# A nanobody interface with a YgjP-like metallopeptidase domain

The target is a YgjP-like metallopeptidase domain-containing protein, and the sequence used may represent a single domain of it. The binding site is largely helical, with hydrophobic side chains lying among polar and charged ones. All structures and outcomes described here are computed, and none comes from a measurement.

Target sequence: MSSLIYLQGYPESLLSQVRTLIEQQRLAEVIHQRYPSAHGITSDKALYDYALDIKNQALRNAPPLNKVIYDSKIKVMKHALGLHTAISRVQGGKLKAKAEIRVATIFRQAPEAFLRMIVVHELAHIKEKDHNKAFYQLCCHMEPQYHQLEFDTRLWLTAQALEGHAG

Starting nanobody (VHH) sequence: DVQLQESGGGSVQAGGSLTLSCTASGLNRGFSFMGWYRQAPGKERELIATINFDGTTSYKDSVQGRFIITRDNTGDNTKSTVTLQMNRLKPEDTAVYYCNTYDLSTRKETWGQGTRVTVSS

The two are predicted to dock like this:
Amino acid sequence: MSSLIYLQGYPESLLSQVRTLIEQQRLAEVIHQRYPSAHGITSDKALYDYALDIKNQALRNAPPLNKVIYDSKIKVMKHALGLHTAISRVQGGKLKAKAEIRVATIFRQAPEAFLRMIVVHELAHIKEKDHNKAFYQLCCHMEPQYHQLEFDTRLWLTAQALEGHAG
Amino acid sequence: DVQLQESGGGSVQAGGSLTLSCTASGLNRGFSFMGWYRQAPGKERELIATINFDGTTSYKDSVQGRFIITRDNTGDNTKSTVTLQMNRLKPEDTAVYYCNTYDLSTRKETWGQGTRVTVSS
């Protein structure tokens, strides 16, 4: 069954428990009970201010944040944590890189915890290109619950995909 | 880091009951999944019961109807006690019983040290 594409990389013991919730039609319900409210950060300006606040608190030495937008061309892909996002570019020599972050529009309607996770994820990419130990250390520095929020976001994406394919 | 401690093992005659307990600490504040495994001498460790964060359970056929797994979480879900009530015990249930969870921060399964259960005829 390919319904667990956003959860690749987790052990079978964990995936079997998620399948139980799906079979019982309870996955969306339990996510909603824990994360009942969508955030109000719906404009690109609000998203930029949101990301900038996190950057200023935790990544003061990182390159300037030039643009943060919701982008309908960004698709959620399974092997990149189920996410396609714009990554900052480090320009060679003495030129300052200008970081751009593009967030998939599905996150416009998400609980804030999941938007926070994806913004933290993309901010960490300003300094760490790969998903290595240093990258995750930055994520956890910005958000101590990062790994749990990533898992919960992947559950939410799974629930969204099941509803979208039901029609 | 997540830490697990099992207790409640011991010796009992066939037909008896035992209650195992697993105290987990250092859990993240989200969805967490916990299970009981056992390992009989000379055999592979096997999953016998699981419980999701919402109380949904699953059992191996050999223990279905005899074993009951329950879970009690703290209000913030960073601590959890998982209990395995074992009824109508058989000599075949003799094993070391292990509590298990997946630690999302280290990306590794975390195991307790085990508690021994011996069922005599």
């Amino acid at each position: 069954m390919s319904s667990l594409i956003y959860l690749q990389g987790y052990p079978e013991s964990l995936l079997s428990q998620v399948r139980t919730l799906i079979e019982q039609q309870r996955l969306a319900e339990v996510i909603h009970q824990r994360y009942p409210s969508a955030h109000g950060i719906t404009s690109d300006k609000a998203l930029y201010d949101y990301a900038l606040d996190i950057k200023n608190q935790a990544l003061r030495n990182a390159p300037p944040l030039n643009k943060v937008i919701y982008d309908s061309k960004i698709k959620v892909m399974k092997h990149a944590l189920g996410l396609h996002t714009a990554i900052s570019r480090v320009q060679g020599g003495k030129l300052k890189a200008k970081a751009e972050i593009r967030v998939a529009t599905i996150f416009r309607q998400a609980p804030e915890a999941f938007l926070r996770m994806i913004v933290v994820h993309e901010l960490a990419h300003i300094k760490e290109k790969d998903h290595n130990k240093a990258f995750y250390q930055l994520c956890c520095h910005m958000e101590p619950q990062y790994h749990q929020l990533e898992f919960d976001t992947r559950l939410w994406l799974t629930a969204q995909a099941l509803e979208g394919h039901a029609g | 880091d997540v830490q697990l401690q099992e207790s409640g093992g011991g010796s009992v005659q066939a037909g008896g009951s035992l209650t195992l307990s697993c105290t987990a600490s250092g859990l993240n504040r989200g969805f967490s999944f916990m299970g009981w495994y056992r390992q009989a001498p000379g055999k592979e460790r096997e999953l016998i019961a699981t419980i999701n964060f919402d109380g949904t359970t699953s059992y191996k056929d050999s223990v279905q109807g005899r074993f009951i797994i329950t879970r009690d979480n703290t209000g913030d879900n960073t601590k959890s006690t998982v209990t395995l009530q074992m009824n109508r015990l058989k000599p075949e249930d003799t094993a070391v019983y292990y509590c298990n969870t997946y630690d999302l921060s280290t990306r590794k399964e975390t195991w307790g040290q085990g508690t021994r259960v011996t069922v005599s005829s």

Numbering is sequential along each chain and follows no antibody scheme. Residues belong to the nanobody unless identified as the target's. Each variant is compared with the template, the best design up to that point.

In the starting design, CDR1 places F31 against target V30, I31, R34, Y35, D152 and L155, and F33 against target L14, Q17 and F151. CDR2 meets target R26 through D54 and T56. In CDR3, Y102 and L104 flank target Y10, R107 rests on target Y136, and E109 hydrogen-bonds to target S13.

## CDR3 and CDR1 around target Y10 and F151

The CDR3 mutation L104->V is predicted to be neutral, and the template is kept. Leucine lies against target Y10, Q148 and F151, whereas the shorter valine reaches only the latter two. The contact with target Y10 thus appears dispensable at this position.

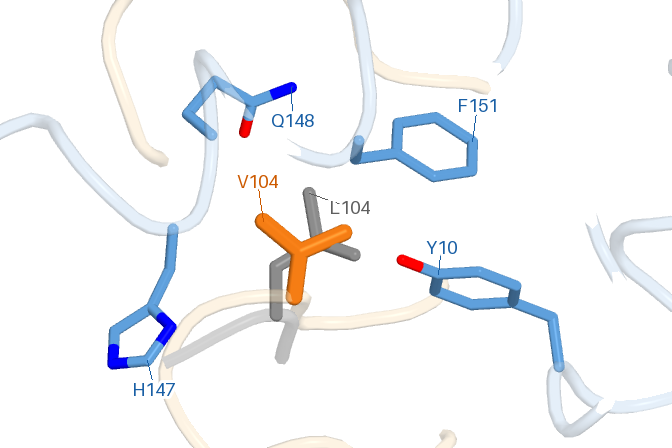
L104->V beside target Y10, H147, Q148 and F151, with the old side chain in gray, the new one in orange and target residues in blue. Here and below, any dashes link polar atoms that lie close in one sampled model; some don't hold up in repeat predictions, and the text doesn't count them.

With L104->D and E109->Y together, predicted binding is much weaker. No reliable pose emerges, so the new contacts are unknown. Aspartate would bring a charge near the rings of target Y10 and F151, while tyrosine replaces the carboxylate that bonds to target S13. Either change could be responsible.

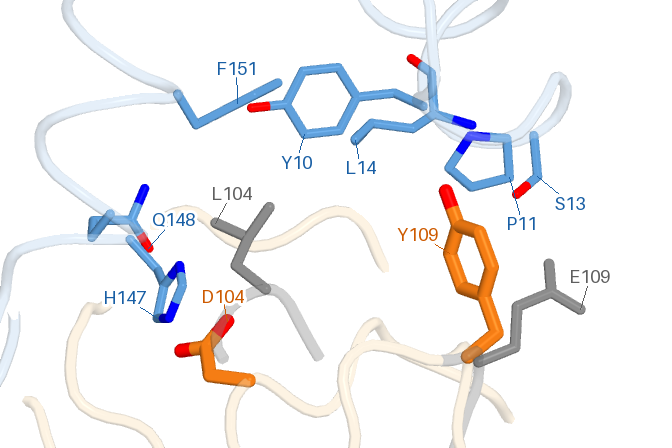
L104->D and E109->Y, laid onto the template's pose, near target Y10, S13, Q148 and F151.

The CDR1 variant F33->I scores below the template. Phenylalanine sits against target L14, Q17 and F151, but the isoleucine variant cannot be placed with confidence. Since both residues are hydrophobic, the size or flat shape of the ring probably matters.

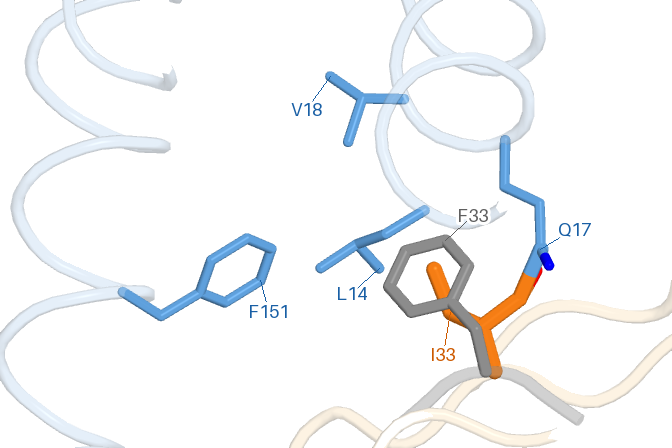
F33->I among target L14, Q17, V18 and F151.

Combining R29->Y in CDR1 with Y102->R in CDR3 has a strongly negative predicted effect. In the template, R29 makes a backbone hydrogen bond with target R34, and Y102 covers target Y10, P11 and L14. The variant's pose is uncertain. A charge on that largely nonpolar patch is a plausible cost, although the mutations cannot be separated.

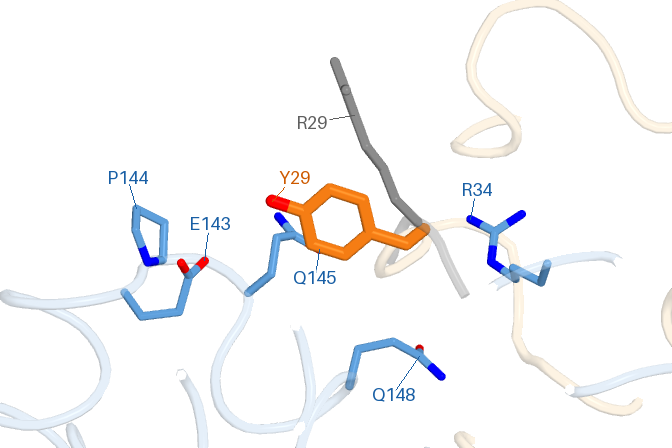
R29->Y, laid onto the template's pose, near target R34, Q145 and Q148.

## CDR2 near target V30 and the neighbouring loops

The CDR2 pair N52->H and D54->I is predicted to be beneficial and gives a new template. N52 only grazes target L21, whereas histidine settles against target V30. Isoleucine gives up the salt bridge from D54 to target R26 and lies against target V30 and R34. Fuller burial of the valine may outweigh the lost charge pair.

The pose also shifts, so the gain may not be local. S32 now meets target F151, framework L47 meets target Q17, and framework Y37 hydrogen-bonds to the backbone of target S13. Meanwhile N28, R29 and F31 lose their respective contacts with target Q148, R34 and V30.

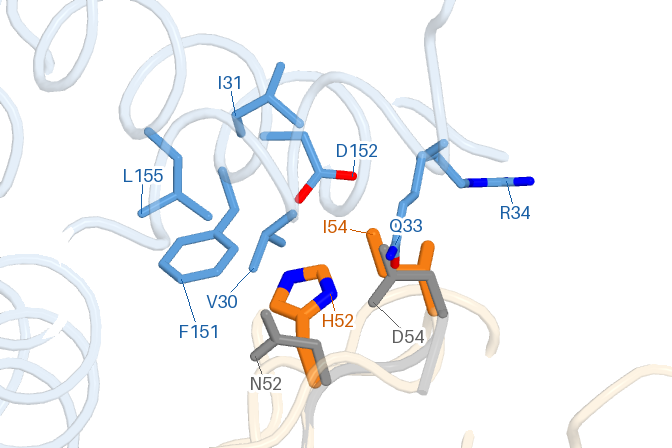
N52->H and D54->I near target V30, Q33 and R34, with the earlier binder laid onto the new pose.

Predicted binding is greatly reduced by L104->R with E109->D. In this template L104 touches target Y10, H147, Q148 and F151, and E109 still bonds to target S13. The variant has no dependable pose. Arginine may suit the aromatic surroundings poorly, and aspartate may be too short to reach the serine.

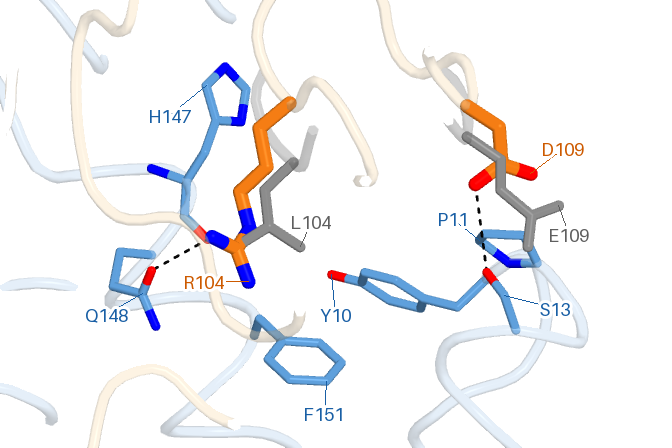
L104->R and E109->D with target Y10, S13, H147, Q148 and F151.

F33->L in CDR1 with T56->S in CDR2 is predicted to be deleterious. Leucine retains target L14 and Q17 but loses the ring's contacts with target V18, L21 and F151. T56 rests on target V30 and hydrogen-bonds to target Q33, whereas serine merely brushes target R26 and V30. Both side chains shrink, suggesting a loss of packing.

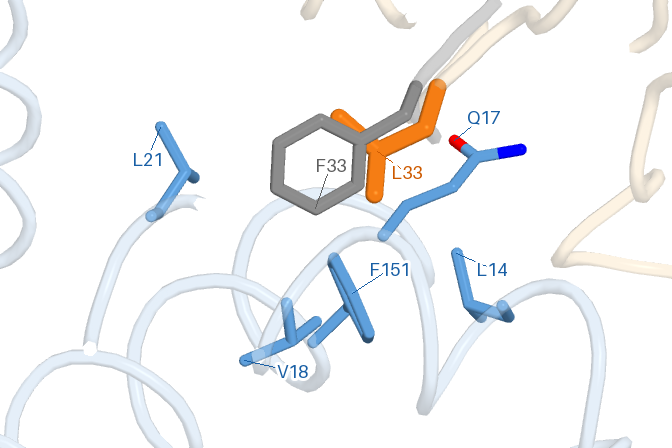
F33->L among target L14, Q17, V18, L21 and F151.

A variant carrying Y59->F in CDR2 and R107->W in CDR3 scores far below the template. The backbone hydrogen bond between Y59 and target Q24 disappears, and phenylalanine finds no stable contact. R107 only skims target Y10, Y136 and E150, while tryptophan packs against target Y10. This added aromatic contact is apparently no compensation, and its bulk may itself be a liability.

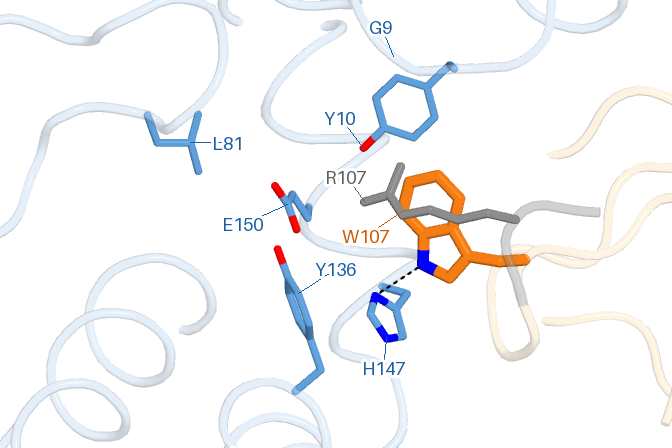
R107->W near target Y10, Y136, H147 and E150.

Predicted binding is improved by the CDR2 mutation F53->Q, which is carried forward. Phenylalanine has marginal contact with target R34 and glutamine has no persistent partner, so local contacts do not explain the result. The effect may be indirect: T56 gains target E29, S58 gains target L21 and framework Q64 hydrogen-bonds to target Q24, although F33 loses target Q17.

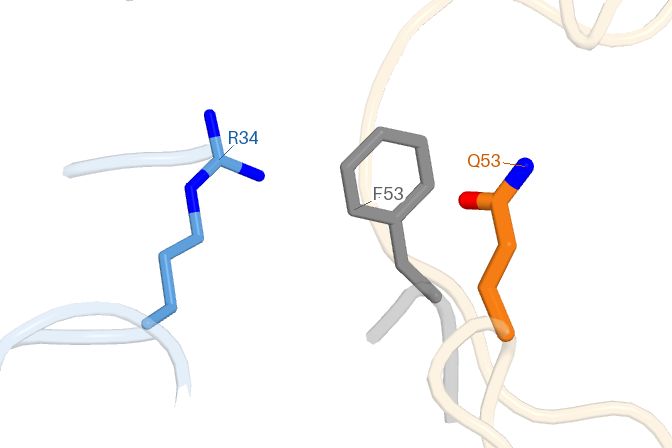
F53->Q beside target R34.

## The hydrophobic centre and its borders

For F33->V, the predicted effect is negative. The ring contacts target L14, L21 and F151, whereas valine meets target S13, L14 and Q17 in a shifted pose. F31 moves onto target L14, F151 and L155, perhaps filling the vacated space, while Y37 and L47 part from target S13 and S16. The larger residue seems to help hold the nanobody's orientation.

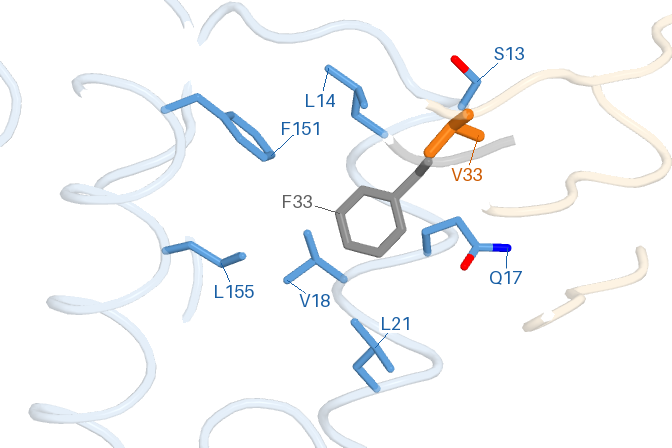
F33->V with target S13, L14, Q17, L21 and F151.

H52->N with T56->L, both in CDR2, is predicted to be strongly deleterious. Restoring asparagine removes the histidine's contact with target V30, and leucine keeps target V30 but loses target R26 and E29. I54 also leaves target V30, and hydrogen bonds from F31 to target Q148 and T50 to target Q17 are lost, though E109 gains target P11. These CDR2 residues may therefore pack as a unit.

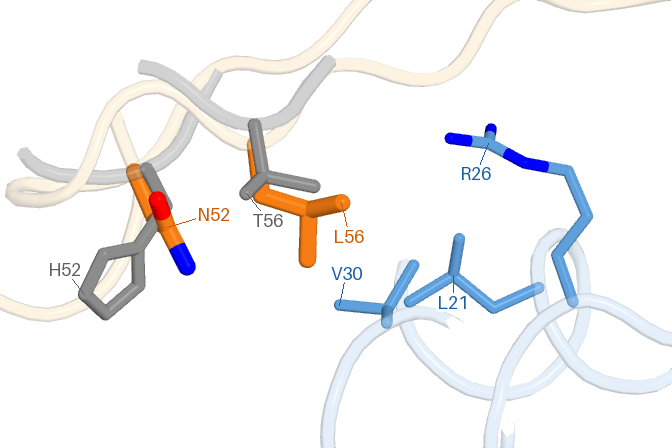
H52->N and T56->L near target L21, R26 and V30, with the earlier binder laid onto the new pose.

Pairing I54->L with R107->M makes predicted binding much weaker. Leucine touches target V30 and Q33 just as isoleucine does, while methionine trades target Y136 for target H147. F31 gains target V30, I31 and Y35, but Y37 and L47 again lose target S13 and S16. Disturbed framework contacts may explain the decline, though either mutation could cause them.

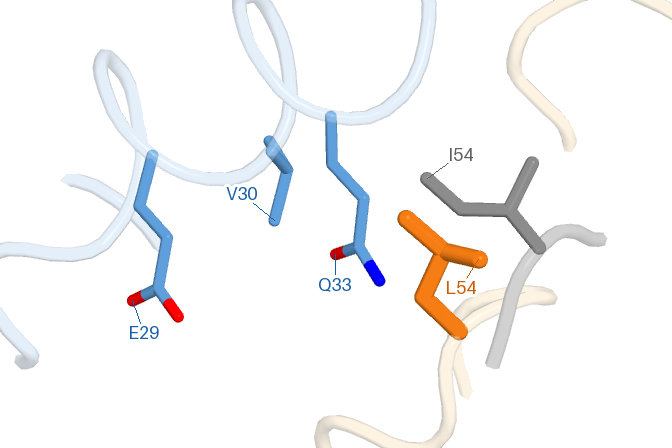
I54->L beside target E29, V30 and Q33.

The combination of F33->S and T57->E scores far below the template. Serine replaces the ring's hydrophobic packing with a hydrogen bond to target Q17, while position 57 in CDR2 keeps its backbone bond with target R26. The pose shifts, taking H52 off target V30 and moving I54 from target Q33 to target L155. Given the other mutations of F33, loss of the ring is the likelier cause.

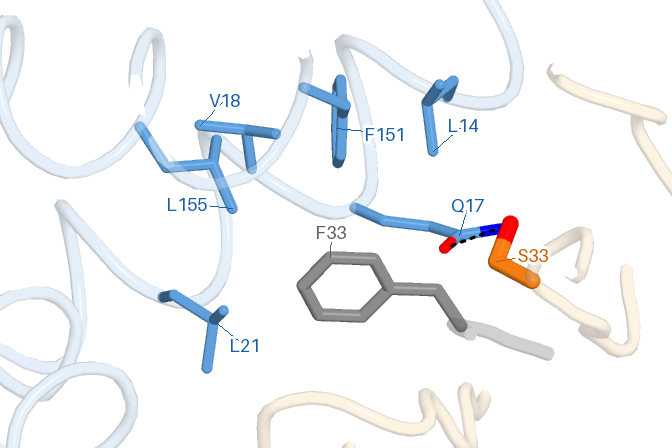
F33->S among target L14, Q17, L21 and F151.

## Polar contacts along target S13 to R26

R107->S with E109->Q has a strongly negative predicted effect. The template's CDR3 uses these residues to rest on target Y136 and bond to target S13, and the variant yields no trustworthy pose. Serine lacks arginine's reach, and glutamine is generally a weaker hydrogen-bond acceptor than glutamate, so both contacts may suffer.

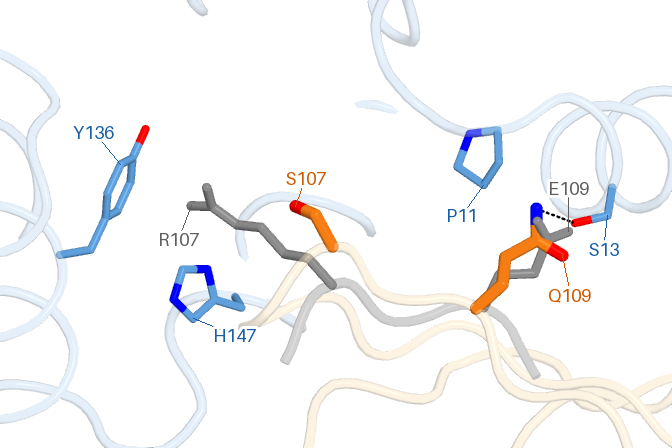
R107->S and E109->Q with target P11, S13, Y136 and H147.

Predicted binding is reduced when T56->N in CDR2 accompanies N100->Y in CDR3. Asparagine at 56 hydrogen-bonds to target R26 and touches target L21, but abandons target E29 and V30. Tyrosine presses on target S13, which N100 hardly reaches. The backbone bond of T57 switches from target R26 to target Q24, and Y59 loses its own to that glutamine, suggesting that CDR2 sits less favorably.

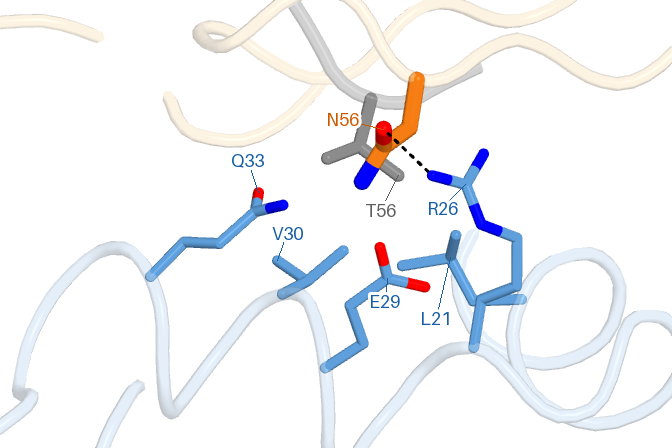
T56->N with target L21, R26, E29, V30 and Q33.

With the adjacent CDR2 mutations T57->A and S58->G, predicted binding is stronger, and both enter the template. Alanine preserves the backbone bond with target R26. Glycine scarcely touches target T20, L21 and Q24, against which serine packs, yet F33 gains target Q17 and V18, and T50 gains target T20. Removing bulk may let neighbouring residues approach the helix more closely.

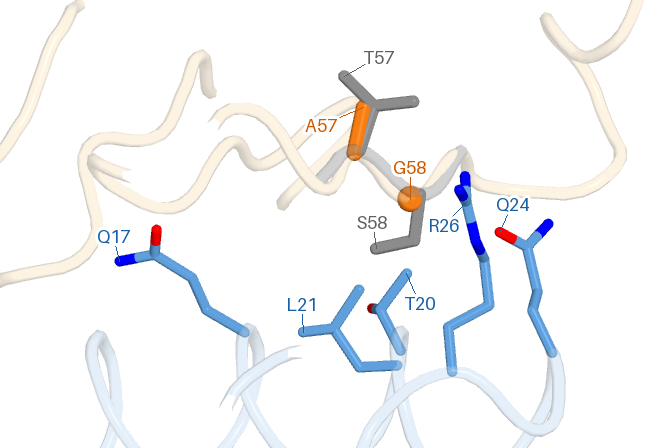
T57->A and S58->G along target Q17, T20, L21, Q24 and R26.

A57->T with R107->K leaves predicted binding essentially unchanged, and the template is kept. Threonine adds a hydrogen bond to target R26 beside the backbone one, whereas lysine has only faint contact with target Y136. T50 loses target L21, and N100 loses a hydrogen bond to target Q17. Both mutations may be tolerated, or their effects may cancel.

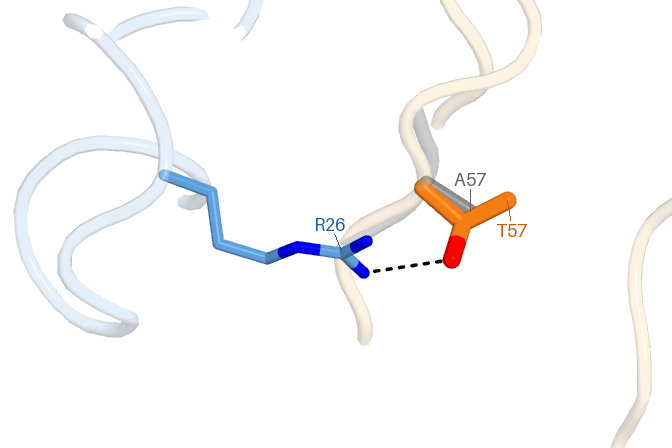
A57->T beside target R26.

The CDR1 pair R29->L and G35->D is predicted to be highly deleterious. R29 makes only glancing contact with target Q145, while G35 forms a backbone hydrogen bond with target Q17. The variant cannot be positioned reliably. Crowding by a charged side chain where glycine has none is a plausible cause, but a role for R29 is not excluded.

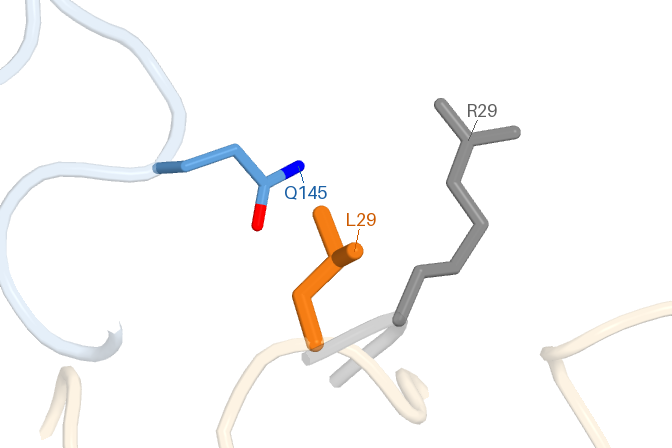
R29->L beside target Q145.

## The interface as a whole

The best design carries N52->H, F53->Q, D54->I, T57->A and S58->G, all in CDR2. It scores far above the starting nanobody, and its interface is predicted with confidence.

Final sequence: DVQLQESGGGSVQAGGSLTLSCTASGLNRGFSFMGWYRQAPGKERELIATIHQIGTAGYKDSVQGRFIITRDNTGDNTKSTVTLQMNRLKPEDTAVYYCNTYDLSTRKETWGQGTRVTVSS

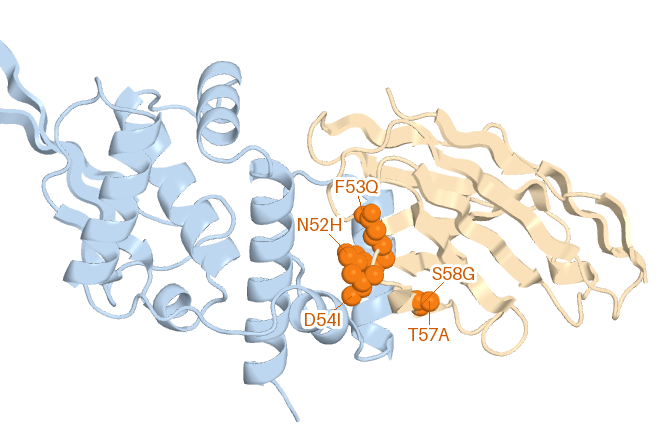
The final complex, with the target in pale blue, the nanobody in pale orange and side chains that differ from the start as orange spheres.

The predictions favor an aromatic centre, with F33 against target L14, Q17, V18, L21 and F151. Every variant with a smaller residue there scores lower. Nearby, Y102 and a nonpolar residue at 104, leucine or valine, cover the patch around target Y10 and F151. Around target V30, the favored arrangement is H52, I54 and T56, with glutamine preferred to phenylalanine at 53 and the small pair A57 and G58 alongside.

Polar contacts frame this packing. G35, Y37, T50 and N100 hydrogen-bond with target Q17, Y37 and E109 with target S13, and Y59 and Q64 with target Q24, while arginine at 107 reaches target Y136 and lysine appears tolerated there. Chiefly, the predictions argue against shrinking F33 or displacing the framework from target S13 and S16. More tentatively, because the evidence comes from paired mutations, they disfavor adding charge at 35, 102 or 104, replacing E109, and removing the basic side chain at 107.